Q: The target is a polymerase beta nucleotidyltransferase domain-containing protein from Brevundimonas, possibly just one domain of it: MRRAIALTRLRHLEPTLRGQGVDHLYLFGSVARDEARATSDVDVAFDVRPGASFDAFDQGRICLDLAEALGVSAVDFVERRTFSPRFAREVEPELLRVF

The starting binder is a nanobody, numbered sequentially rather than by an antibody scheme: QVQLQESGGGLVQAGDSLRLSCTTSGSGFTILLMGWFRQAPGEEREFGASILRDGSAKYADSVKGRFTISRDNAKNTVYLQMNSLKAEDTAVYYCAAFARDIERPYRFGWYWGQGTQVTVSS

Computed backbone of the complex, before any changes:
């Protein structure tokens, strides 16, 4: 998926995702670098609003919305505060802010 | 991959009850959440109910008080008990699993059964 297409689709979700407790959304990985192939995964990171709870019901709802918007069956998606130190060093410099 | 098999659909009269079952199998994933969705002719698929491994459940407003989701972890099965059925409950009912890949712990997906038809005649 091209970076510009992913950004457009994800930006259309902003009102929905904010209503579900998402404060910020980012792309990373091959799509964010515009190096994705047709079979590449879409890598998404997000921030939850301060003080909001976040459980598997929330994960499922967000994943469903992301997958439908992106036209994929699965996504790599991760709350940014759960990054390991190694993962953060590799990923944070390439994060592309969606909203 | 997660494999899902629904059963229990059929033709019933308004006011009747019906119980759907969904059995999961497969490997390589951790199932975090199970659910039931439905799709009436010409409509988008809509959420009905979902349940965590610990038994905590959520429901769409349209089915609260009439439908109950439950699970039997020993049988890898979830159930949807549908009471006081109405004509507007006519739809294909899909069992779904929200799962995380064991080897790629940030990779999540929804996996779907083939669906079972529920028809409620007045």
């Amino acid at each position: 998926m091209r970076r510009a297409i992913a950004l457009t689709r994800l930006r259309h979700l902003e009102p929905t995702l904010r209503g579900q407790g998402v404060d910020h959304l980012y792309l990373f990985g091959s799509v964010a670098r515009d190096e994705a192939r047709a079979t590449s995964d879409v890598d998404v990171a997000f921030d939850v609003r301060p003080g909001a709870s976040f459980d598997a019901f929330d994960q499922g709802r967000i994943c469903l919305d992301l997958a439908e918007a992106l036209g994929v069956s699965a996504v790599d998606f991760v709350e940014r505060r759960t990054f390991s130190p190694r993962f953060a060093r590799e990923v944070e410099p390439e994060l592309l802010r969606v909203f | 991959q997660v494999q899902l098999q629904e059963s229990g659909g059929g033709l019933v009269q308004a006011g009747d009850s019906l119980r759907l079952s969904c059995t999961t199998s497969g490997s390589g994933f951790t199932i975090l959440l199970m659910g039931w969705f439905r799709q009436a002719p010409g409509e988008e698929r809509e959420f009905g109910a979902s349940i965590l491994r610990d038994g905590s459940a959520k429901y769409a407003d349209s089915v609260k008080g009439r439908f109950t989701i439950s699970r039997d972890n020993a049988k890898n099965t979830v159930y949807l008990q549908m009471n006081s059925l109405k004509a507007e409950d006519t739809a294909v009912y899909y069992c779904a699993a929200f799962a995380r890949d064991i080897e790629r712990p940030y990779r999540f997906g929804w996996y779907w059964g083939q669906g079972t038809q529920v028809t409620v005649s007045s």

How does it sit?

A: The structures and binding effects here are a prediction model's estimates, not measurements. Binder L33 in CDR1 and S50, L52, S56 and K58 in CDR2 gather around target F57, on a helix. Binder F98 and W110 in CDR3 lie along that helix near G60 and C63, while framework F37 and W112 touch target L64. CDR3 also pairs backbones with the target strand at V75 and F77, and its R104 and R107 form salt bridges with target aspartates. This design is the first reference.

Q: What does F98->K do in the binder's CDR3?

A: Predicted binding is sharply reduced. The phenylalanine rests against target Q59, G60, C63 and F77, whereas the lysine mutant cannot be placed reliably. A flexible, charged chain is probably a poor substitute for a ring on this uncharged patch.

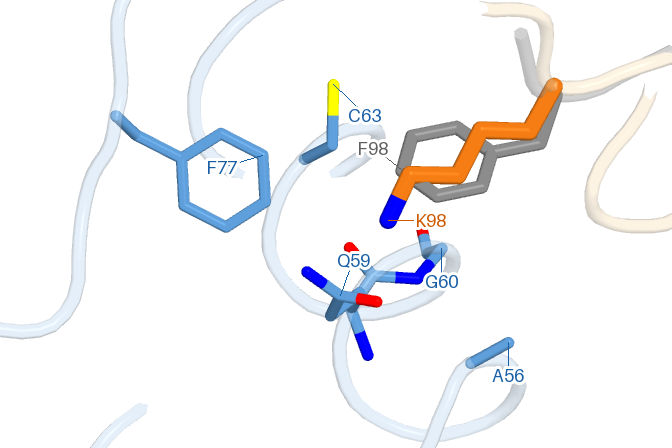
F98->K overlaid on the reference pose near target Q59, G60, C63 and F77, with the old side chain gray, the new one orange and target residues blue. Throughout, dashed lines are the polar contacts of just the one model drawn; the description keeps to bonds found in a majority of the models.

Q: What about Y106->H/R107->K/F108->Y, all in CDR3?

A: This mutant is predicted to bind better and becomes the reference. Binder position 106 leaves target F77 and V78 for F28 and F87. K107 forms salt bridges with target D43 and D76, where the arginine reached D41. Y108 touches target Q59 and V78, and its backbone bonds to D76 and F77 instead of V75. Binder R104 loses its salt bridges, and E44 comes near the like-charged target E68. The loop seems to fit better in a shifted register, but no single mutation can take the credit.

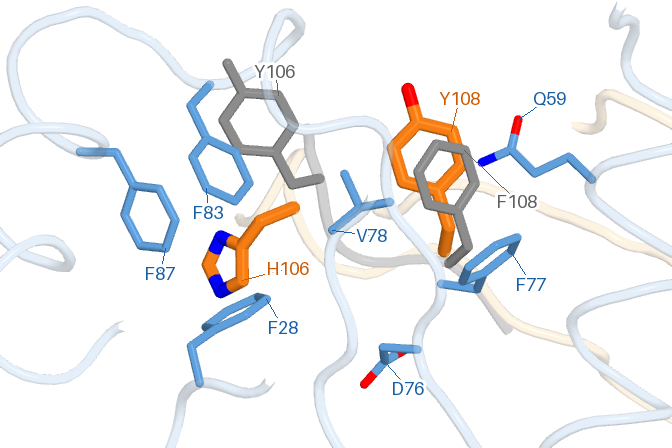
F108->Y and Y106->H near target F28, D76, F77 and F87, with the old binder overlaid on the new pose.

Q: And Y108->G at one of those positions?

A: Predicted binding is improved, so the glycine is carried into the reference. The ring's contacts with target Q59 and V78 disappear, but the backbone hydrogen bonds to D76 and F77 remain, and binder L33 gains contact with target A56. This position apparently works through its backbone, and removing the ring may let the binder settle more comfortably.

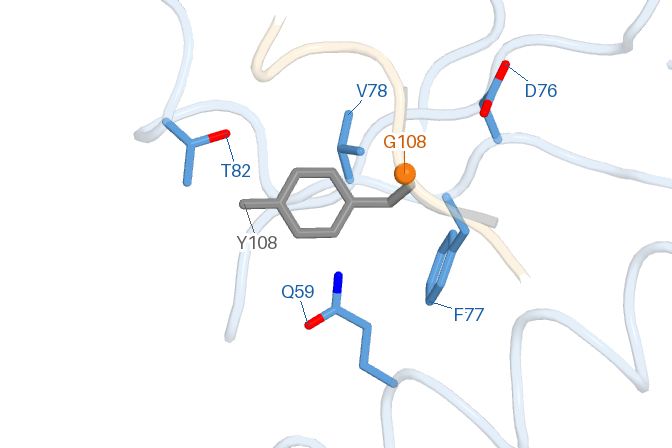
Y108->G beside target Q59, D76, F77 and V78.

Q: How does S50->I fare in CDR2?

A: It is expected to reduce affinity. Serine and isoleucine both touch target F57, so the contacts offer no clear explanation. A branched side chain may crowd the binder residues around that ring.

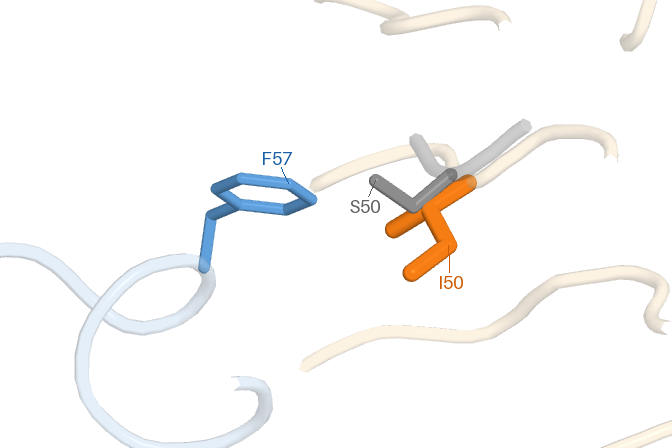
S50->I beside target F57.

Q: What happens with H106->Y/G108->R/W110->F in CDR3?

A: The mutant is predicted to bind far worse, with no dependable pose. In the reference, H106 nestles among target F28, F83 and F87, G108 pairs with the strand, and W110 covers G60, C63 and L64 while hydrogen bonding to the G60 backbone. Phenylalanine cannot donate that bond, though the blame cannot be assigned from this combination.

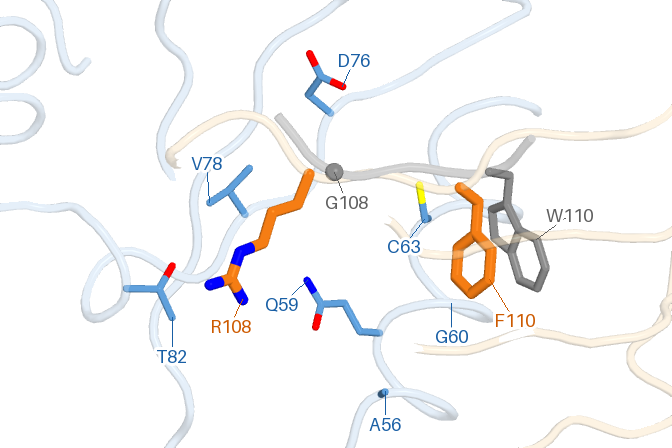
W110->F and G108->R near target Q59, G60, C63 and D76.

Q: And G108->R alone?

A: Predicted binding is reduced. The arginine keeps the backbone bonds to target D76 and F77 and adds a hydrogen bond to Q59. As with tyrosine, the extra contact may not repay the cost of accommodating a large side chain.

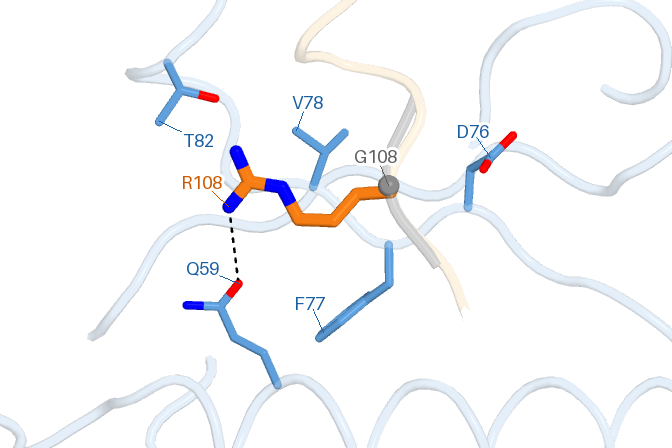
G108->R beside target Q59, D76 and F77.

Q: What does L52->F do in CDR2?

A: A large drop in affinity is expected. The leucine fits against target A56 and F57, while the mutant has no trustworthy placement. Both side chains are hydrophobic, so the likely problem is the shape of the broad, rigid ring.

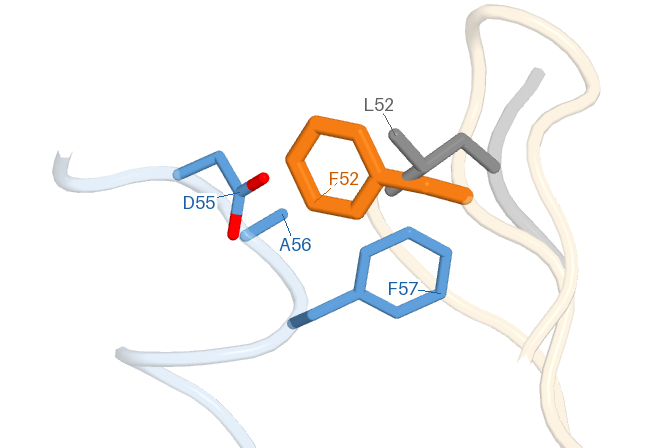
L52->F overlaid on the reference pose near target D55, A56 and F57.

Q: What about W110->Y in CDR3?

A: It is predicted to bind much worse. Tyrosine touches target F57 and G60 but loses tryptophan's hydrogen bond to the G60 backbone and its contacts with C63 and L64. Binder K107 also loses its salt bridge to target D43, while binder R100 picks up target T82. The indole's breadth and NH group may help hold the whole loop in position.

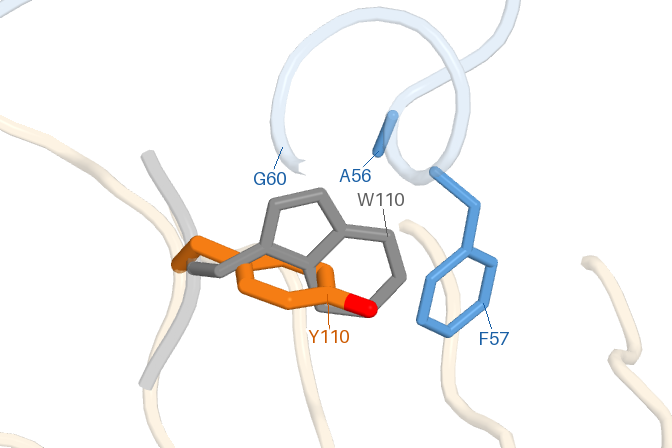
W110->Y near target A56, F57 and G60, with the old binder overlaid on the new pose.

Q: How does L52->M/H106->M/G108->Y fare, across CDR2 and CDR3?

A: Predicted binding is greatly reduced. M52 retains leucine's contacts with target A56 and F57, but M106 leaves the target's phenylalanine cluster for T82. Y108 touches target Q59 and F77, keeping the backbone bond to F77 but not to D76. Tyrosine is already known to trail glycine there, and leaving the cluster may add to the cost.

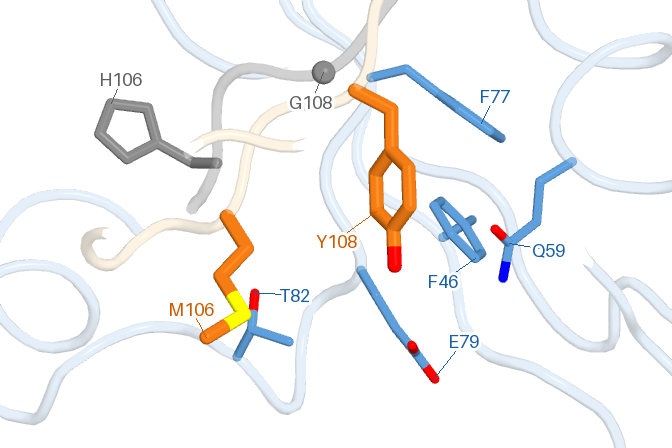
H106->M and G108->Y near target Q59, F77 and T82, with the old binder overlaid on the new pose.

Q: And L52->Y/S56->Y/G109->N, in the same loops?

A: This is expected to reduce affinity severely, and no reliable pose emerges. Binder L52 and S56 both touch target F57 in the reference, while G109 only grazes C63, V75 and D76. A ring at 52 is a plausible culprit, given L52->F, but the mutations are not separated here.

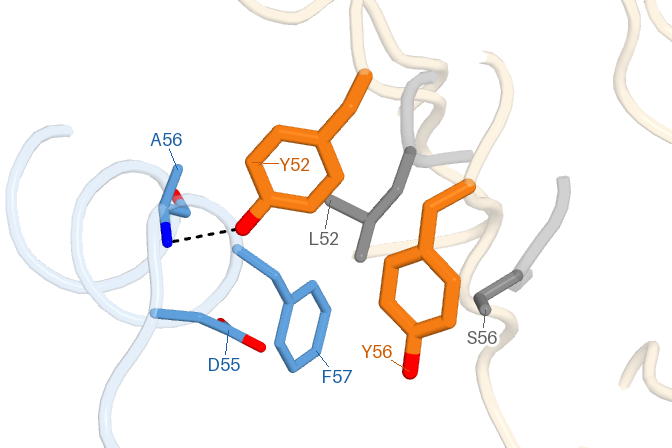
L52->Y and S56->Y near target D55, A56 and F57.

Q: What happens with S50->W in CDR2?

A: The mutant is predicted to bind worse. Serine touches only target F57, while tryptophan also reaches G60, R61 and L64. Covering more of the helix evidently does not ensure a better fit, perhaps because the bulk disturbs neighboring binder residues.

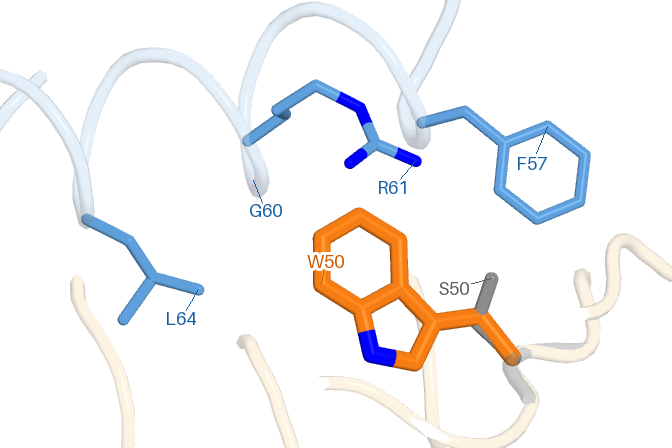
S50->W beside target F57, G60, R61 and L64.

Q: What does F98->R do in CDR3?

A: Predicted binding is reduced by a wide margin. Phenylalanine lies against target Q59, G60 and C63, but arginine leaves the pose unresolved. Together with lysine, this suggests that the patch does not accept a long, positively charged side chain.

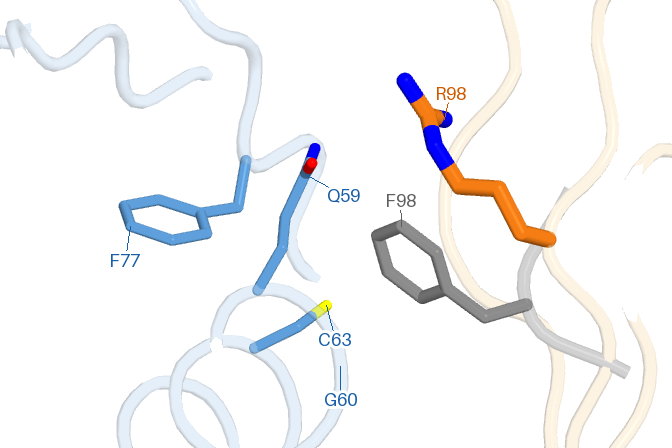
F98->R near target Q59, G60, C63 and F77.

Q: What about K58->E in CDR2?

A: It is expected to reduce affinity. Glutamate keeps lysine's contact with target F57 and gains a salt bridge to R61. That looks favorable, so the contacts do not explain the result; a surface salt bridge need not be a net gain.

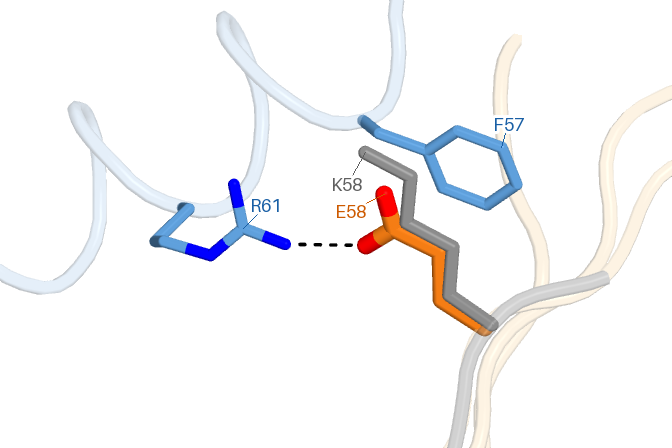
K58->E beside target F57 and R61.

Q: How does L32->S/G108->F/W110->T fare, across CDR1 and CDR3?

A: It is predicted to bind far worse and cannot be positioned with confidence. Binder L32 only brushes target A56 and Q59, whereas G108 pairs with the strand and W110 covers the helix. Adding bulk at 108 and removing the indole both resemble earlier losses, though their shares are unknown.

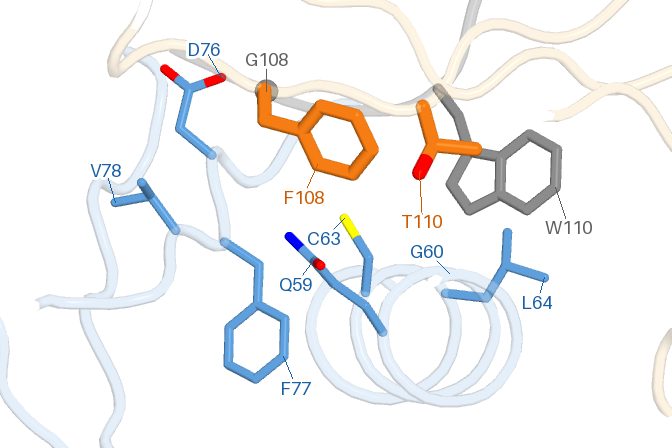
G108->F and W110->T near target G60, C63, L64, D76 and F77.

Q: And F98->Y in CDR3?

A: Predicted binding is reduced. The ring still contacts target Q59, G60 and C63, and tyrosine adds hydrogen bonds to Q59 and the F77 backbone. These may not offset the cost of taking a hydroxyl out of water. The loss is milder than with lysine or arginine, consistent with a preference for a nonpolar ring.

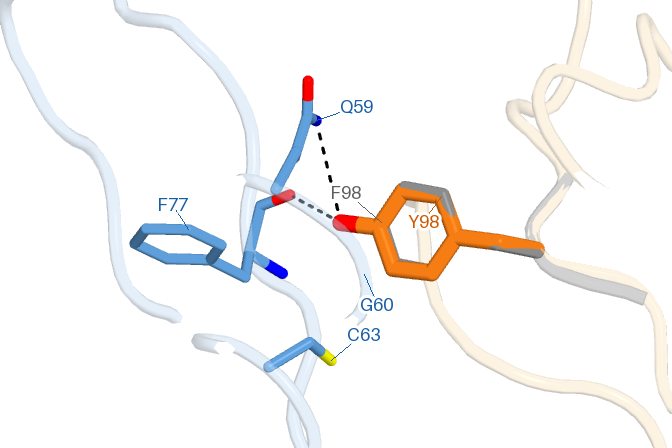
F98->Y beside target Q59, G60, C63 and F77.

Q: What does H106->Y do alone?

A: Predicted binding is essentially unchanged, and the reference keeps histidine. Either binder ring sits against target F28, F83 and F87, so this cluster seems to accept both. It also suggests that the loss with H106->Y/G108->R/W110->F comes mainly from the other mutations or their combination.

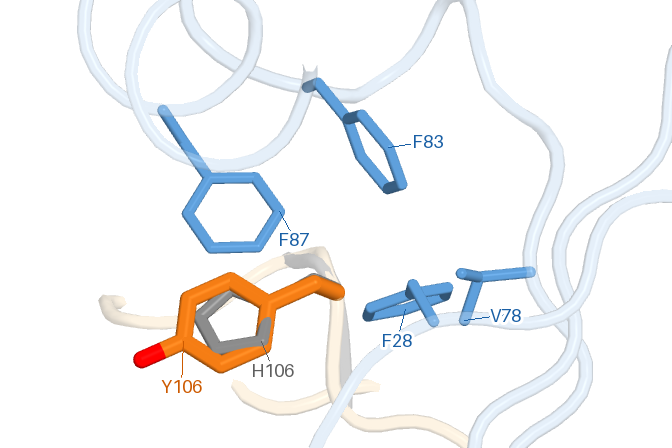
H106->Y beside target F28, F83 and F87.

Q: What happens with L33->Y/K107->Y/G108->L, across CDR1 and CDR3?

A: Affinity is expected to fall steeply, with no credible pose. The mutant replaces the leucine touching target A56 and F57, removes the charge that pairs with target D43 and D76, and adds bulk at the strand-pairing glycine. Any of these could contribute.

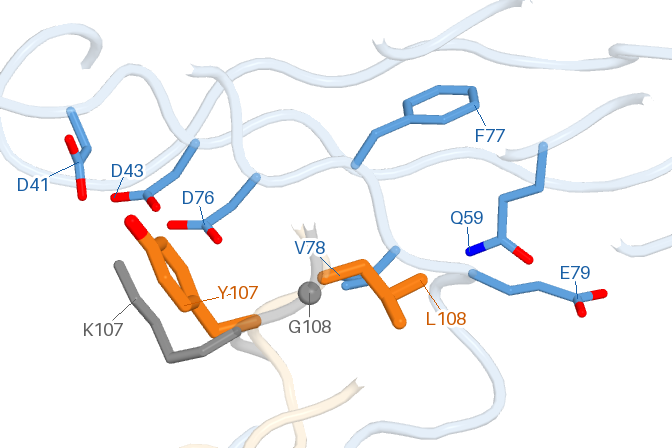
K107->Y and G108->L overlaid on the reference pose near target D43, D76 and F77.

Q: What about S50->P in CDR2?

A: It is predicted to bind much worse. Proline touches target F57 as serine does, but binder S56 loses that contact and binder F47 gains one with target R61. Proline constrains the backbone and lacks an amide hydrogen, so it may distort the base of CDR2.

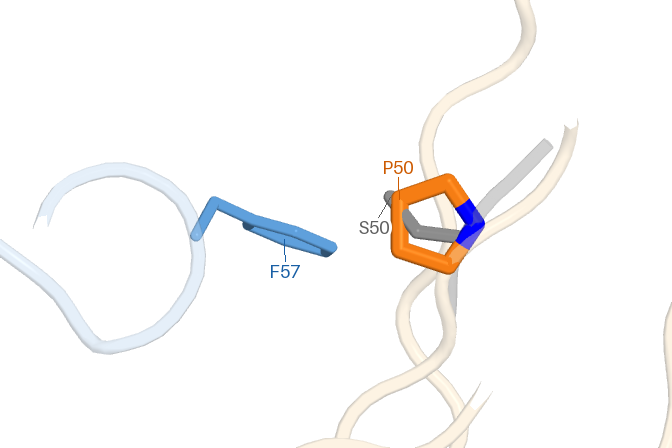
S50->P beside target F57.

Q: How does L33->Y/L52->F/G109->S fare, across all the CDRs?

A: Predicted binding is heavily reduced, and the placement is uncertain. Both binder leucines, which touch target A56 and F57, become rings, and G109 gains a side chain near C63, V75 and D76. L52->F alone causes a large loss, so little can be inferred about the others.

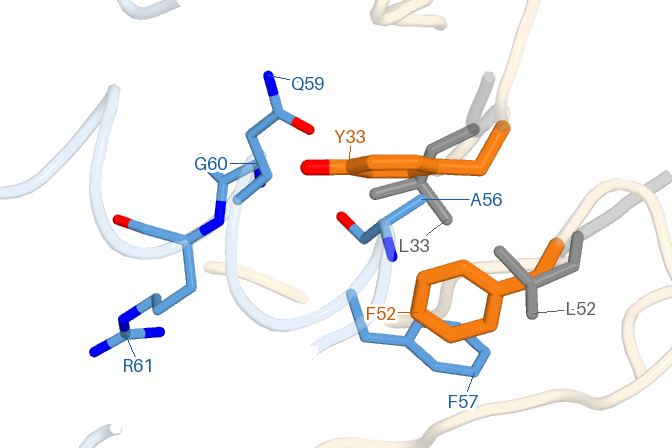
L33->Y and L52->F overlaid on the reference pose near target A56, F57 and Q59.

Q: Which design is best overall?

A: The reference carrying Y106->H/R107->K/F108->G relative to the start. It is predicted to bind better than the starting design, and its interface is modelled with confidence.

Final sequence: QVQLQESGGGLVQAGDSLRLSCTTSGSGFTILLMGWFRQAPGEEREFGASILRDGSAKYADSVKGRFTISRDNAKNTVYLQMNSLKAEDTAVYYCAAFARDIERPHKGGWYWGQGTQVTVSS

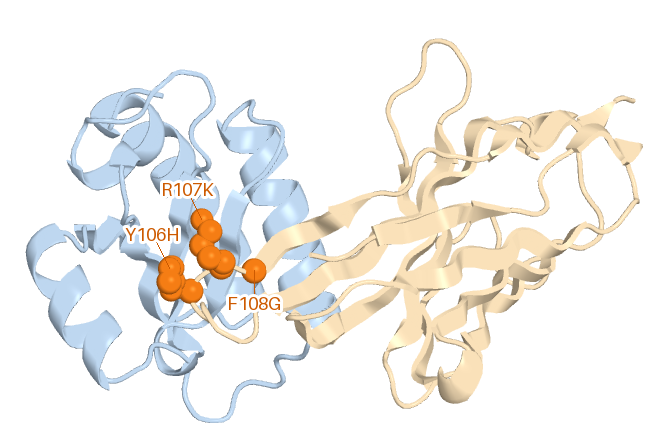
The final complex, with the target pale blue, the binder pale orange and side chains that differ from the start as orange spheres.

Q: What does this target want from a binder?

A: The predictions favor a close fit to both its helix and its strand. On the helix, they favor nonpolar phenylalanine at binder 98 against target Q59, G60 and C63, and tryptophan at 110 to cover G60, C63 and L64 and bond to the backbone. Around target F57, they favor small serine at binder 50, leucine at 52, and lysine over glutamate at 58.

At the strand, they favor glycine at binder 108, pairing through its backbone with target D76 and F77. Histidine or tyrosine at 106 suits the target's phenylalanine cluster, and lysine at 107 complements target D43 and D76, although its contribution is never isolated.

They disfavor positive charge or a hydroxyl at binder 98, bulk at 50 or 108, proline at 50, a ring at 52 and a smaller ring at 110. Extra hydrogen bonds, salt bridges or packing do not by themselves improve predicted binding here.